# Nanobody design against a Ramlibacter surface antigen domain-containing protein

The nanobody covered a mixed surface on its target, a surface antigen domain-containing protein from Ramlibacter: an extended loop toward the N-terminus, a helical stretch bearing polar and hydrophobic side chains, and C-terminal strands with several aromatic rings. All structures and binding outcomes described here were computed, not measured.

Target sequence: MQPLAWTLLAGLGVACPLAWSQGVRSAQDTPLAMFDDEDIRLMQGAIQQALDSGQRVEWRNDKTRSRGTATPSPAATENCRNLAVENRHKSKVGNMKYQFCKVDGTWKAVS

Starting nanobody: DVQLQASGGGSVQAGGSLRLSCVASQNISSMWIIGWYRQVPGSQRERVALITSSGTIYAGSVEGRFTISRDNAKNSIYLQMNNLKPEDSAVYYCRAVSFGDYWGQGTQVTVSS

Co-folded model of the target and the binder:
Amino acid sequence: MQPLAWTLLAGLGVACPLAWSQGVRSAQDTPLAMFDDEDIRLMQGAIQQALDSGQRVEWRNDKTRSRGTATPSPAATENCRNLAVENRHKSKVGNMKYQFCKVDGTWKAVS
Amino acid sequence: DVQLQASGGGSVQAGGSLRLSCVASQNISSMWIIGWYRQVPGSQRERVALITSSGTIYAGSVEGRFTISRDNAKNSIYLQMNNLKPEDSAVYYCRAVSFGDYWGQGTQVTVSS
């Protein structure tokens, strides 16, 4: 009897999901998947404030137990800033990185 | 200000497919969150599928059946909906989030049994 295929093929079968997955990176286990509209609004405000001031900004929503930070840093180009965004929902943590450049007085994400 | 124009809704039998499109008036590559929500009358709007910089997010009820995608050159966001069920019937809205929070006008999807 040869059940070898069952043990090894089950592992191999699971290891080939990329071609049939809904996306290369799933964000289902990230805080953003759990954010309500107020959480998103608070995150938007923190990002705007961080870019305008060049200083780290925190936000928090006790209703959802969500929070986050937006931490700007210098980019290679003078009119641009890098932004590290950390989001938290309960015990889950997610990180995003952006680059913004100021175009006609308005910050725009370029990466 | 970003304007979003949703299209592609219609009536289909259960098990069928539809492809929704949303065209943005500005470059969508700068958006932090883009995607689709749906609403049945009398209920709150619910998330269906999002694209974020961390990856994609799907509602559990549509995972494996719906696929979100985008084409930055066309400023367009798509939702491929396969194996549709009557409970998928709703108005579908596209959304784009950056410093502002923008919504499309919606497109009706009706799935008959």

Residues are numbered sequentially along each chain, not by an antibody scheme. Every mutation was in the binder.

## Round 1: Tyr58Ser

Tyr58 in CDR2 hydrogen-bonded through its backbone to target Gln28. With serine there, predicted binding was reduced, and the starting design remained the running best. Ser58 only grazed target Ala27 and Gln28, and binder Thr56 lost its backbone bond to Ala27. The ring may have helped hold this segment against the target loop.

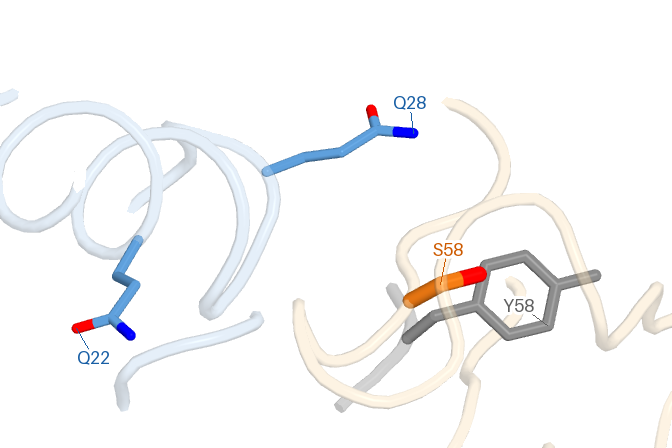
Tyr58Ser, with the old side chain in gray, the new one in orange, and target Gln22 and Gln28 in blue. Dashes in these pictures mark polar contacts in a single prediction; the description keeps to bonds found in a majority of the models.

## Round 2: Tyr58Asp

The same tyrosine, with its backbone bond to target Gln28, became aspartate. This variant was predicted to bind worse and was dropped. The pose shifted, Asp58 made little contact, and the bond from binder Thr56 to target Ala27 again disappeared. Binder Asp101 also came close to target Asp37, probably adding charge repulsion.

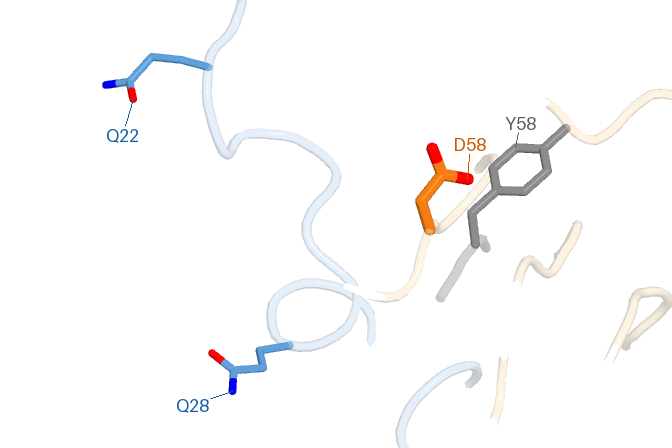
Tyr58Asp, shown with target Gln22 and Gln28.

## Round 3: Thr56Tyr

Tyrosine replaced CDR2 Thr56, whose backbone paired with that of target Arg25 and Ala27. Predicted binding was essentially unchanged, so threonine stayed. Tyr56 kept the pairing and rested against target Val24, an added contact that brought no evident benefit.

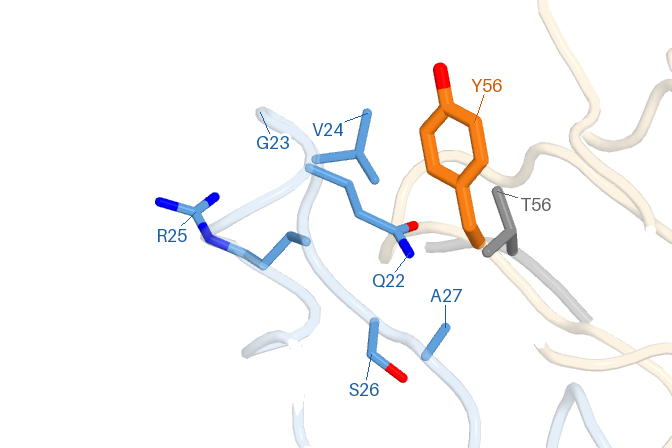
Thr56Tyr beside the target segment from Gln22 to Ala27.

## Round 4: Arg95Val

Arg95 in CDR3 formed a salt bridge with target Asp37. Changing it to valine caused a large predicted loss, and arginine was retained. The variant could not be placed reliably on the target, so its contacts are unknown. Valine has neither arginine's charge nor its reach, which suggests that the salt bridge helped anchor the binder.

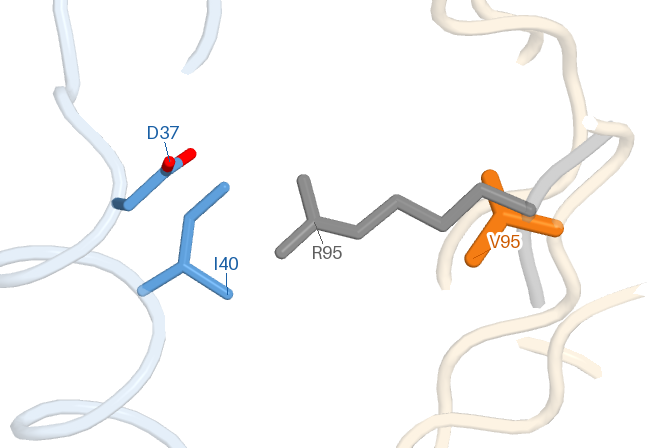
Arg95Val, shown with target Asp37 and Ile40.

## Round 5: Phe99Leu

Phe99 in CDR3 lay against target Ile47, Gln48, Leu51, Phe100 and Trp107, a largely hydrophobic patch spanning helix and strands. Leucine improved predicted binding and entered the running best. It reached the same residues except Leu51, while binder Ser30 gained contact with target Val110. A smaller, more flexible hydrophobic side chain may have settled into the patch more easily.

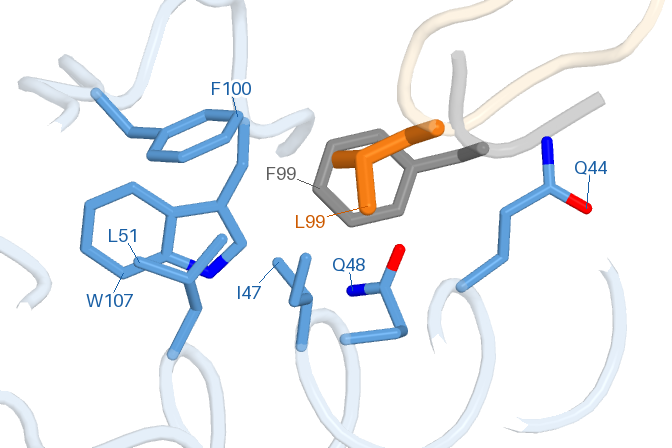
Phe99Leu among target Ile47, Gln48, Leu51, Phe100 and Trp107.

## Round 6: Ser54Lys

Ser54 in CDR2, whose backbone hydrogen-bonded to target Arg25, became lysine. The mutation was predicted to be deleterious and was not kept. Lys54 met target Thr30 and Met96, but binder Arg47 lost its bond to target Phe35, binder Thr52 its contact with target Leu32, and binder Thr56 its pairing with target Arg25. Those losses probably outweighed the new packing.

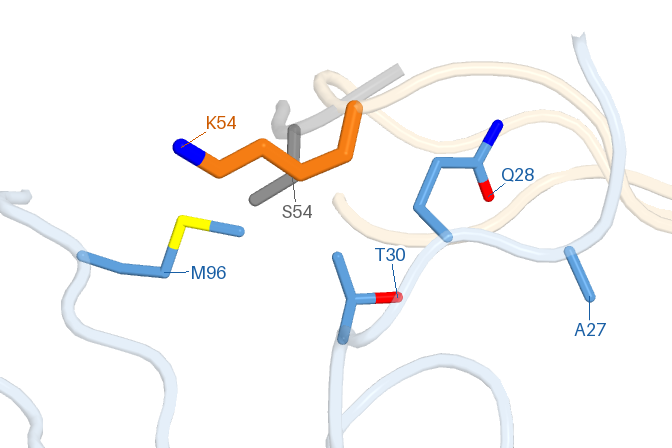
Ser54Lys near target Ala27, Gln28, Thr30 and Met96.

## Round 7: Thr56Leu

Leucine took the place of Thr56, the backbone partner of target Arg25 and Ala27. The predicted effect was neutral, leaving the running best as it was. Like tyrosine, leucine preserved the pairing and touched target Val24; binder Ser53 also gained a hydrogen bond to target Tyr98. Position 56 appeared to work mainly through its backbone.

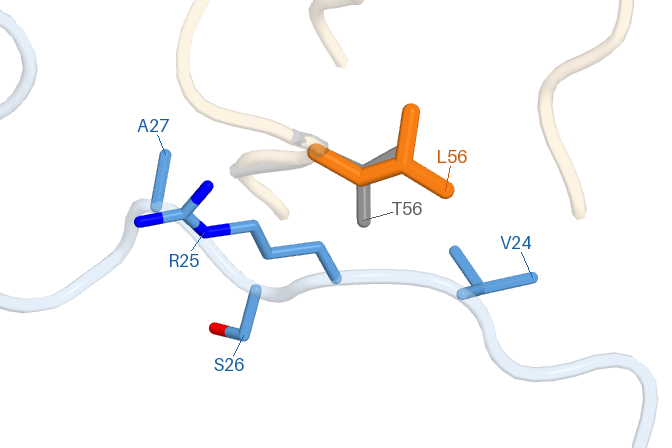
Thr56Leu alongside target Val24, Arg25, Ser26 and Ala27.

## Round 8: Ser54Pro

Ser54, still bonded through its backbone to target Arg25, was changed to proline. The variant was predicted to bind about as well and was not adopted. Pro54 traded that bond for contact with target Thr30 and Met96, without the wider losses seen with lysine, which may explain why it was tolerated.

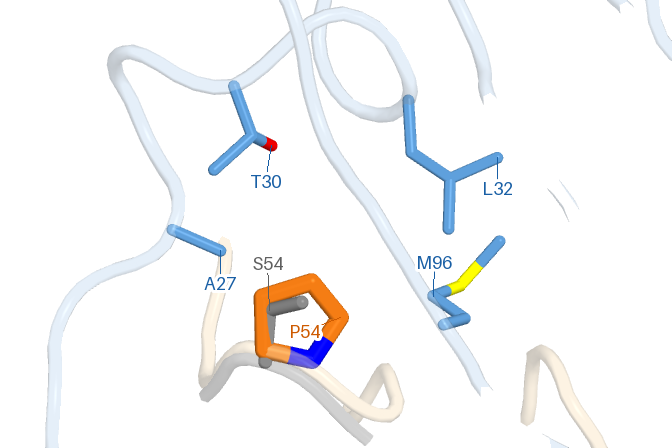
Ser54Pro with target Ala27, Thr30, Leu32 and Met96.

## Round 9: Trp32Ile

Trp32 in CDR1 spread across target Met43, Gln44, Ile47, Tyr98 and Phe100. Isoleucine gave a predicted gain and joined Leu99 in the running best. Of those target residues, Ile32 touched only Met43 and Tyr98, so contacts alone do not explain the result. The bulky indole may have crowded this part of the interface.

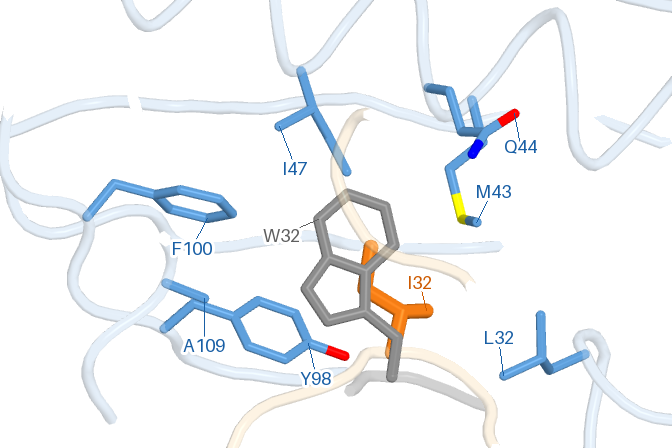
Trp32Ile facing target Met43, Gln44, Ile47, Tyr98 and Phe100.

## Round 10: Gly55Trp

Gly55 in CDR2, which only brushed target Arg25 and Ala27, became tryptophan. Predicted binding was sharply reduced, and glycine stayed. Trp55 lay against target Arg25, Ala27 and Thr30, and binder Ser54 gained a backbone bond to Arg25, but binder Thr52 lost target Leu32. The turn may need glycine's small size or backbone freedom.

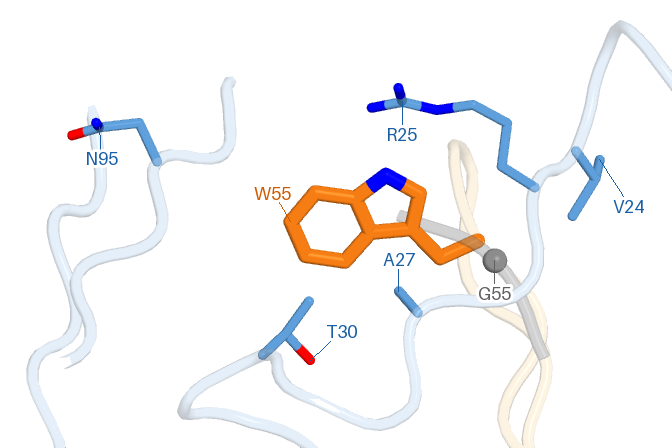
Gly55Trp near target Val24, Arg25, Ala27 and Thr30.

## Round 11: Ile57Ser

Ile57 in CDR2 contacted target Ala27, Gln28 and Ala33. The serine variant was predicted to bind better and became the running best. Ser57 gave up Ala33 but stayed against Ala27 and Gln28, adding a hydrogen bond to the latter. A small polar residue plausibly suited this loop. Elsewhere, binder Ile32, Leu50 and Ser54 picked up target Leu32, Ala33 and Ala27, respectively, while binder Leu99 lost an intermittent contact with target Leu51.

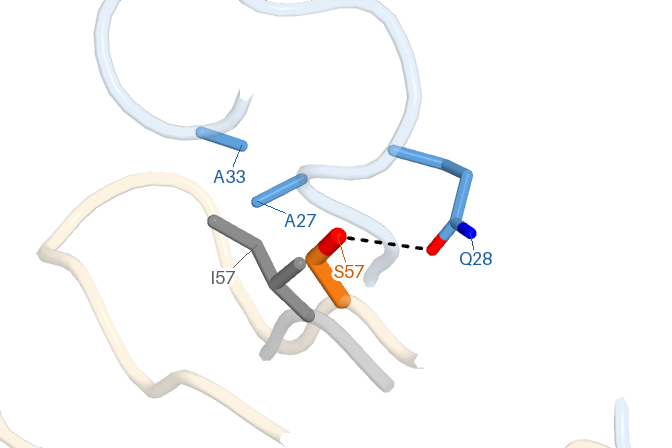
Ile57Ser beside target Ala27, Gln28 and Ala33.

## Round 12: Ser98Ile

Ser98 in CDR3 made a backbone hydrogen bond to target Gln44. Isoleucine was predicted to be strongly deleterious and was discarded. The bond survived, and small shifts elsewhere, including binder Leu50 leaving target Ala33, offer no clear explanation. A bulky, branched side chain may have strained the loop.

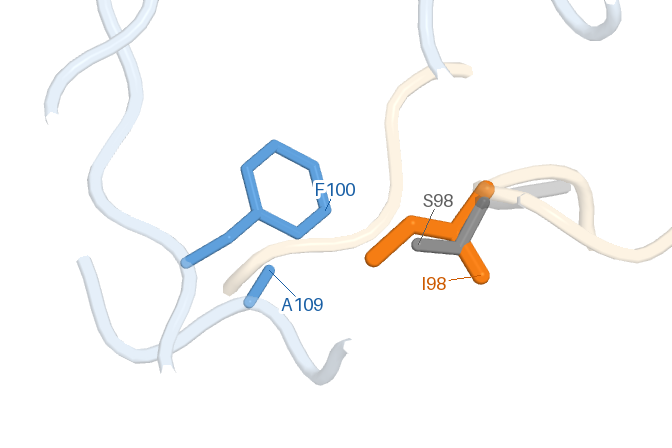
Ser98Ile, shown with target Phe100 and Ala109.

## Round 13: Leu99Ile

Leu99, nestled against target Ile47, Gln48, Phe100 and Trp107, was exchanged for its isomer isoleucine. There was no clear predicted gain or loss, and leucine remained. Ile99 covered the same patch and added a backbone bond to target Gln44, suggesting that either branching pattern fit.

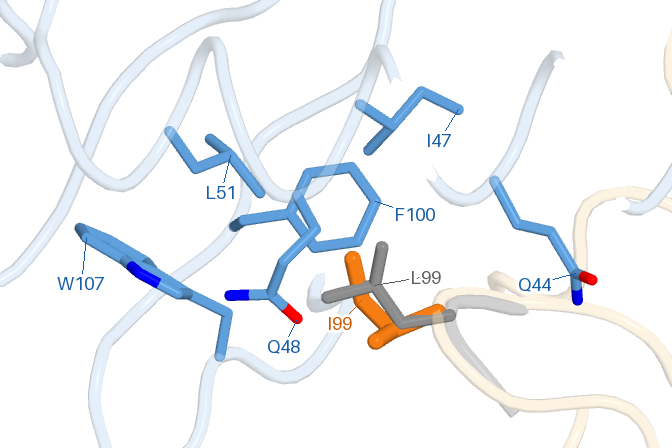
Leu99Ile among target Gln44, Ile47, Gln48, Phe100 and Trp107.

## Round 14: Ser30Phe

Ser30 in CDR1 touched target Ala109, Val110 and Ser111, hydrogen-bonding to the backbone of Val110 and Ser111. Phenylalanine left predicted binding about the same and was not carried forward. It kept the packing without the hydrogen bonds, its larger surface perhaps compensating for them.

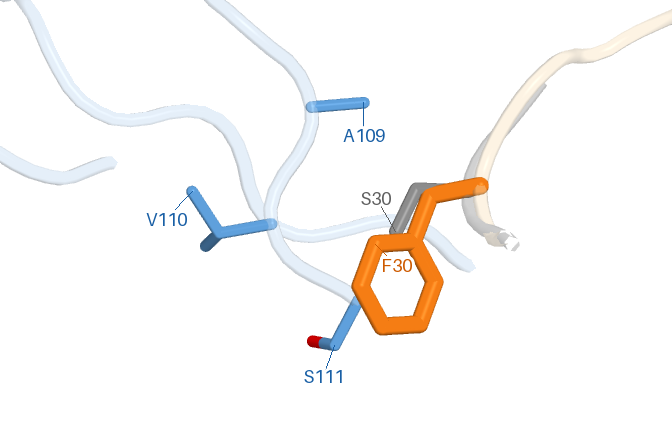
Ser30Phe next to target Ala109, Val110 and Ser111.

## Round 15: Leu99Gly

Glycine removed the Leu99 side chain from target Ile47, Gln48, Phe100 and Trp107. A large predicted loss followed, so leucine stayed. Gly99 formed backbone bonds to target Gln44 and Trp107, and CDR1 contacts rearranged, with binder Ser30 no longer packing against target Ala109 and Val110. The new bonds apparently could not replace hydrophobic burial.

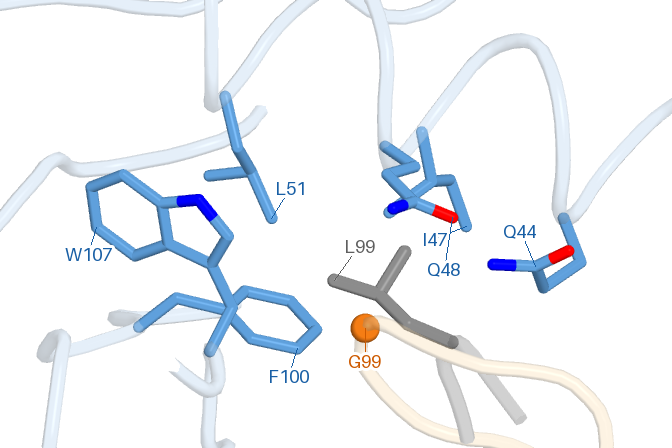
Leu99Gly with target Gln44, Ile47, Gln48, Phe100 and Trp107.

## Round 16: Asp101Leu

Asp101 in CDR3 had only glancing contact with target Gln44. With leucine, the design was predicted to bind much worse and was set aside. Leu101 was equally peripheral, and binder Leu99 regained target Leu51, so the contacts do not account for the loss. The aspartate may have supported the conformation of CDR3.

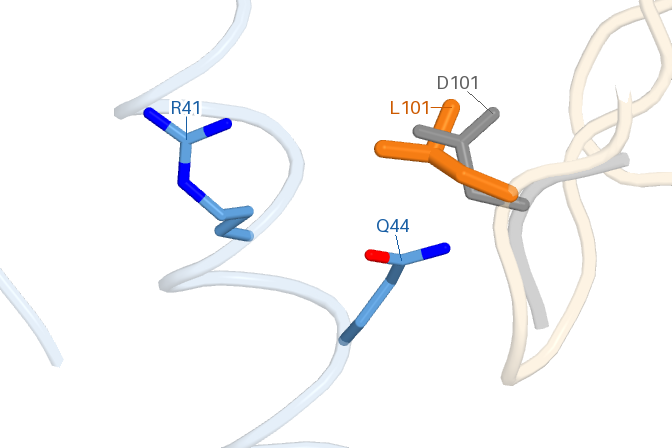
Asp101Leu near target Arg41 and Gln44.

## Round 17: Ser54Lys

Lysine again replaced Ser54, which now rested on target Ala27 in a binder that had acquired Ile32 and Ser57. This time it was predicted to be neutral, and serine was retained. Lys54 touched target Ala27, Thr30 and Met96 and bonded to the backbone of target Asn95, with no losses elsewhere. Its earlier cost therefore seemed to depend on the surrounding sequence.

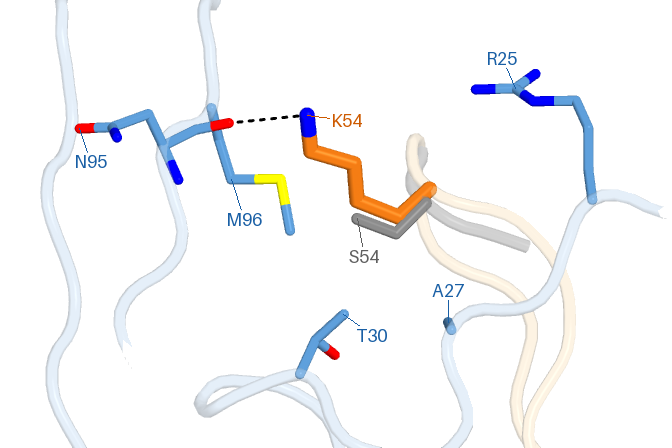
Ser54Lys with target Ala27, Thr30, Asn95 and Met96.

## Round 18: Val97His

Val97 in CDR3 sat against target Gln44. Histidine greatly reduced predicted binding and was dropped. His97 reached target Ile40 and hydrogen-bonded to Gln44, but binder Ser30, Ile32 and Ser54 lost packing with target Val110, Leu32 and Ala27, respectively. The larger ring may have nudged the other loops out of place.

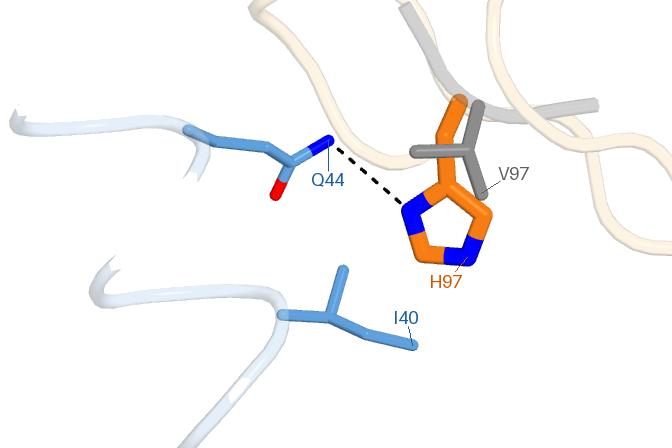
Val97His facing target Ile40 and Gln44.

## Round 19: Gly100His

Gly100 in CDR3, another backbone partner of target Gln44, became histidine. Predicted binding was roughly unchanged, and the running best stood. His100 lost the hydrogen bond and scarcely met Gln44, while binder Leu99 reached target Leu51. That bond was apparently dispensable or compensated for.

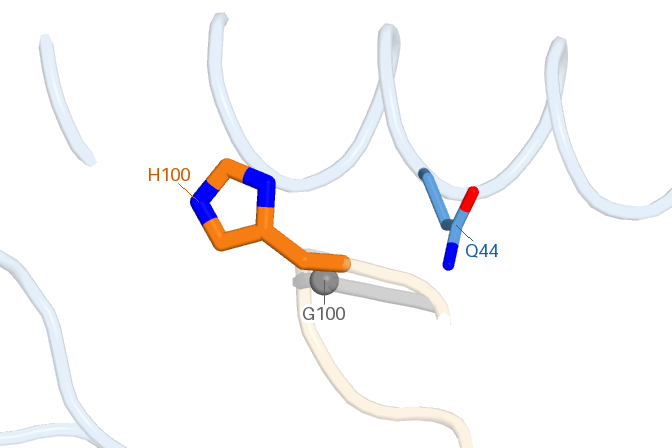
Gly100His beside target Gln44.

## The best design and what the target favors

The best design combined Trp32Ile, Ile57Ser and Phe99Leu. It was predicted to bind far better than the start, and its interface was modelled with confidence.

Final nanobody: DVQLQASGGGSVQAGGSLRLSCVASQNISSMIIIGWYRQVPGSQRERVALITSSGTSYAGSVEGRFTISRDNAKNSIYLQMNNLKPEDSAVYYCRAVSLGDYWGQGTQVTVSS

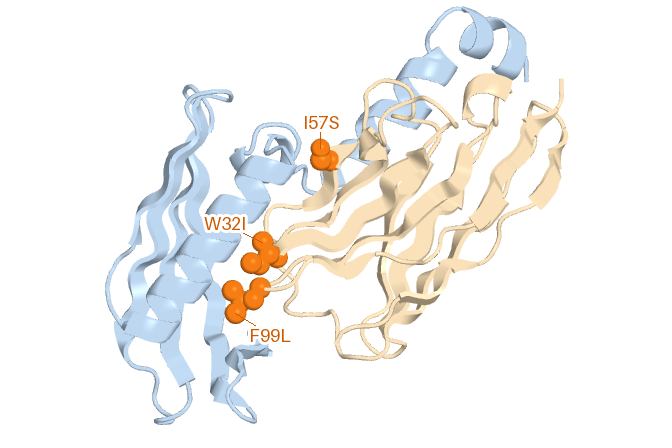
The final complex, with the target in pale blue, the binder in pale orange, and the Trp32Ile, Ile57Ser and Phe99Leu side chains as orange spheres.

The predictions favored medium-sized aliphatic side chains on the target's hydrophobic surface. Leucine or isoleucine at binder position 99 suited target Ile47, Phe100 and Trp107, where phenylalanine did less well and glycine far worse. Isoleucine at binder position 32, against target Leu32 and Tyr98, was preferred to tryptophan. Elsewhere in CDR3, they favored keeping Arg95 opposite target Asp37, compact Val97 and Ser98 by target Gln44, and Asp101, although only one alternative was tried at each.

Along the target's Arg25 to Gln28 loop, the predictions favored intact backbone pairing at binder position 56, flanked by Gly55, a small polar Ser57 and Tyr58. Binder positions 30, 56 and 100 tolerated the replacements tried without benefit, and tolerance at 54 depended on context. The changes to avoid were added bulk at binder positions 55, 97 and 98, small polar residues at 58, loss of the side chain at 99, and hydrophobic replacement of the charges at 95 and 101. Extra contacts alone were a poor guide to predicted binding.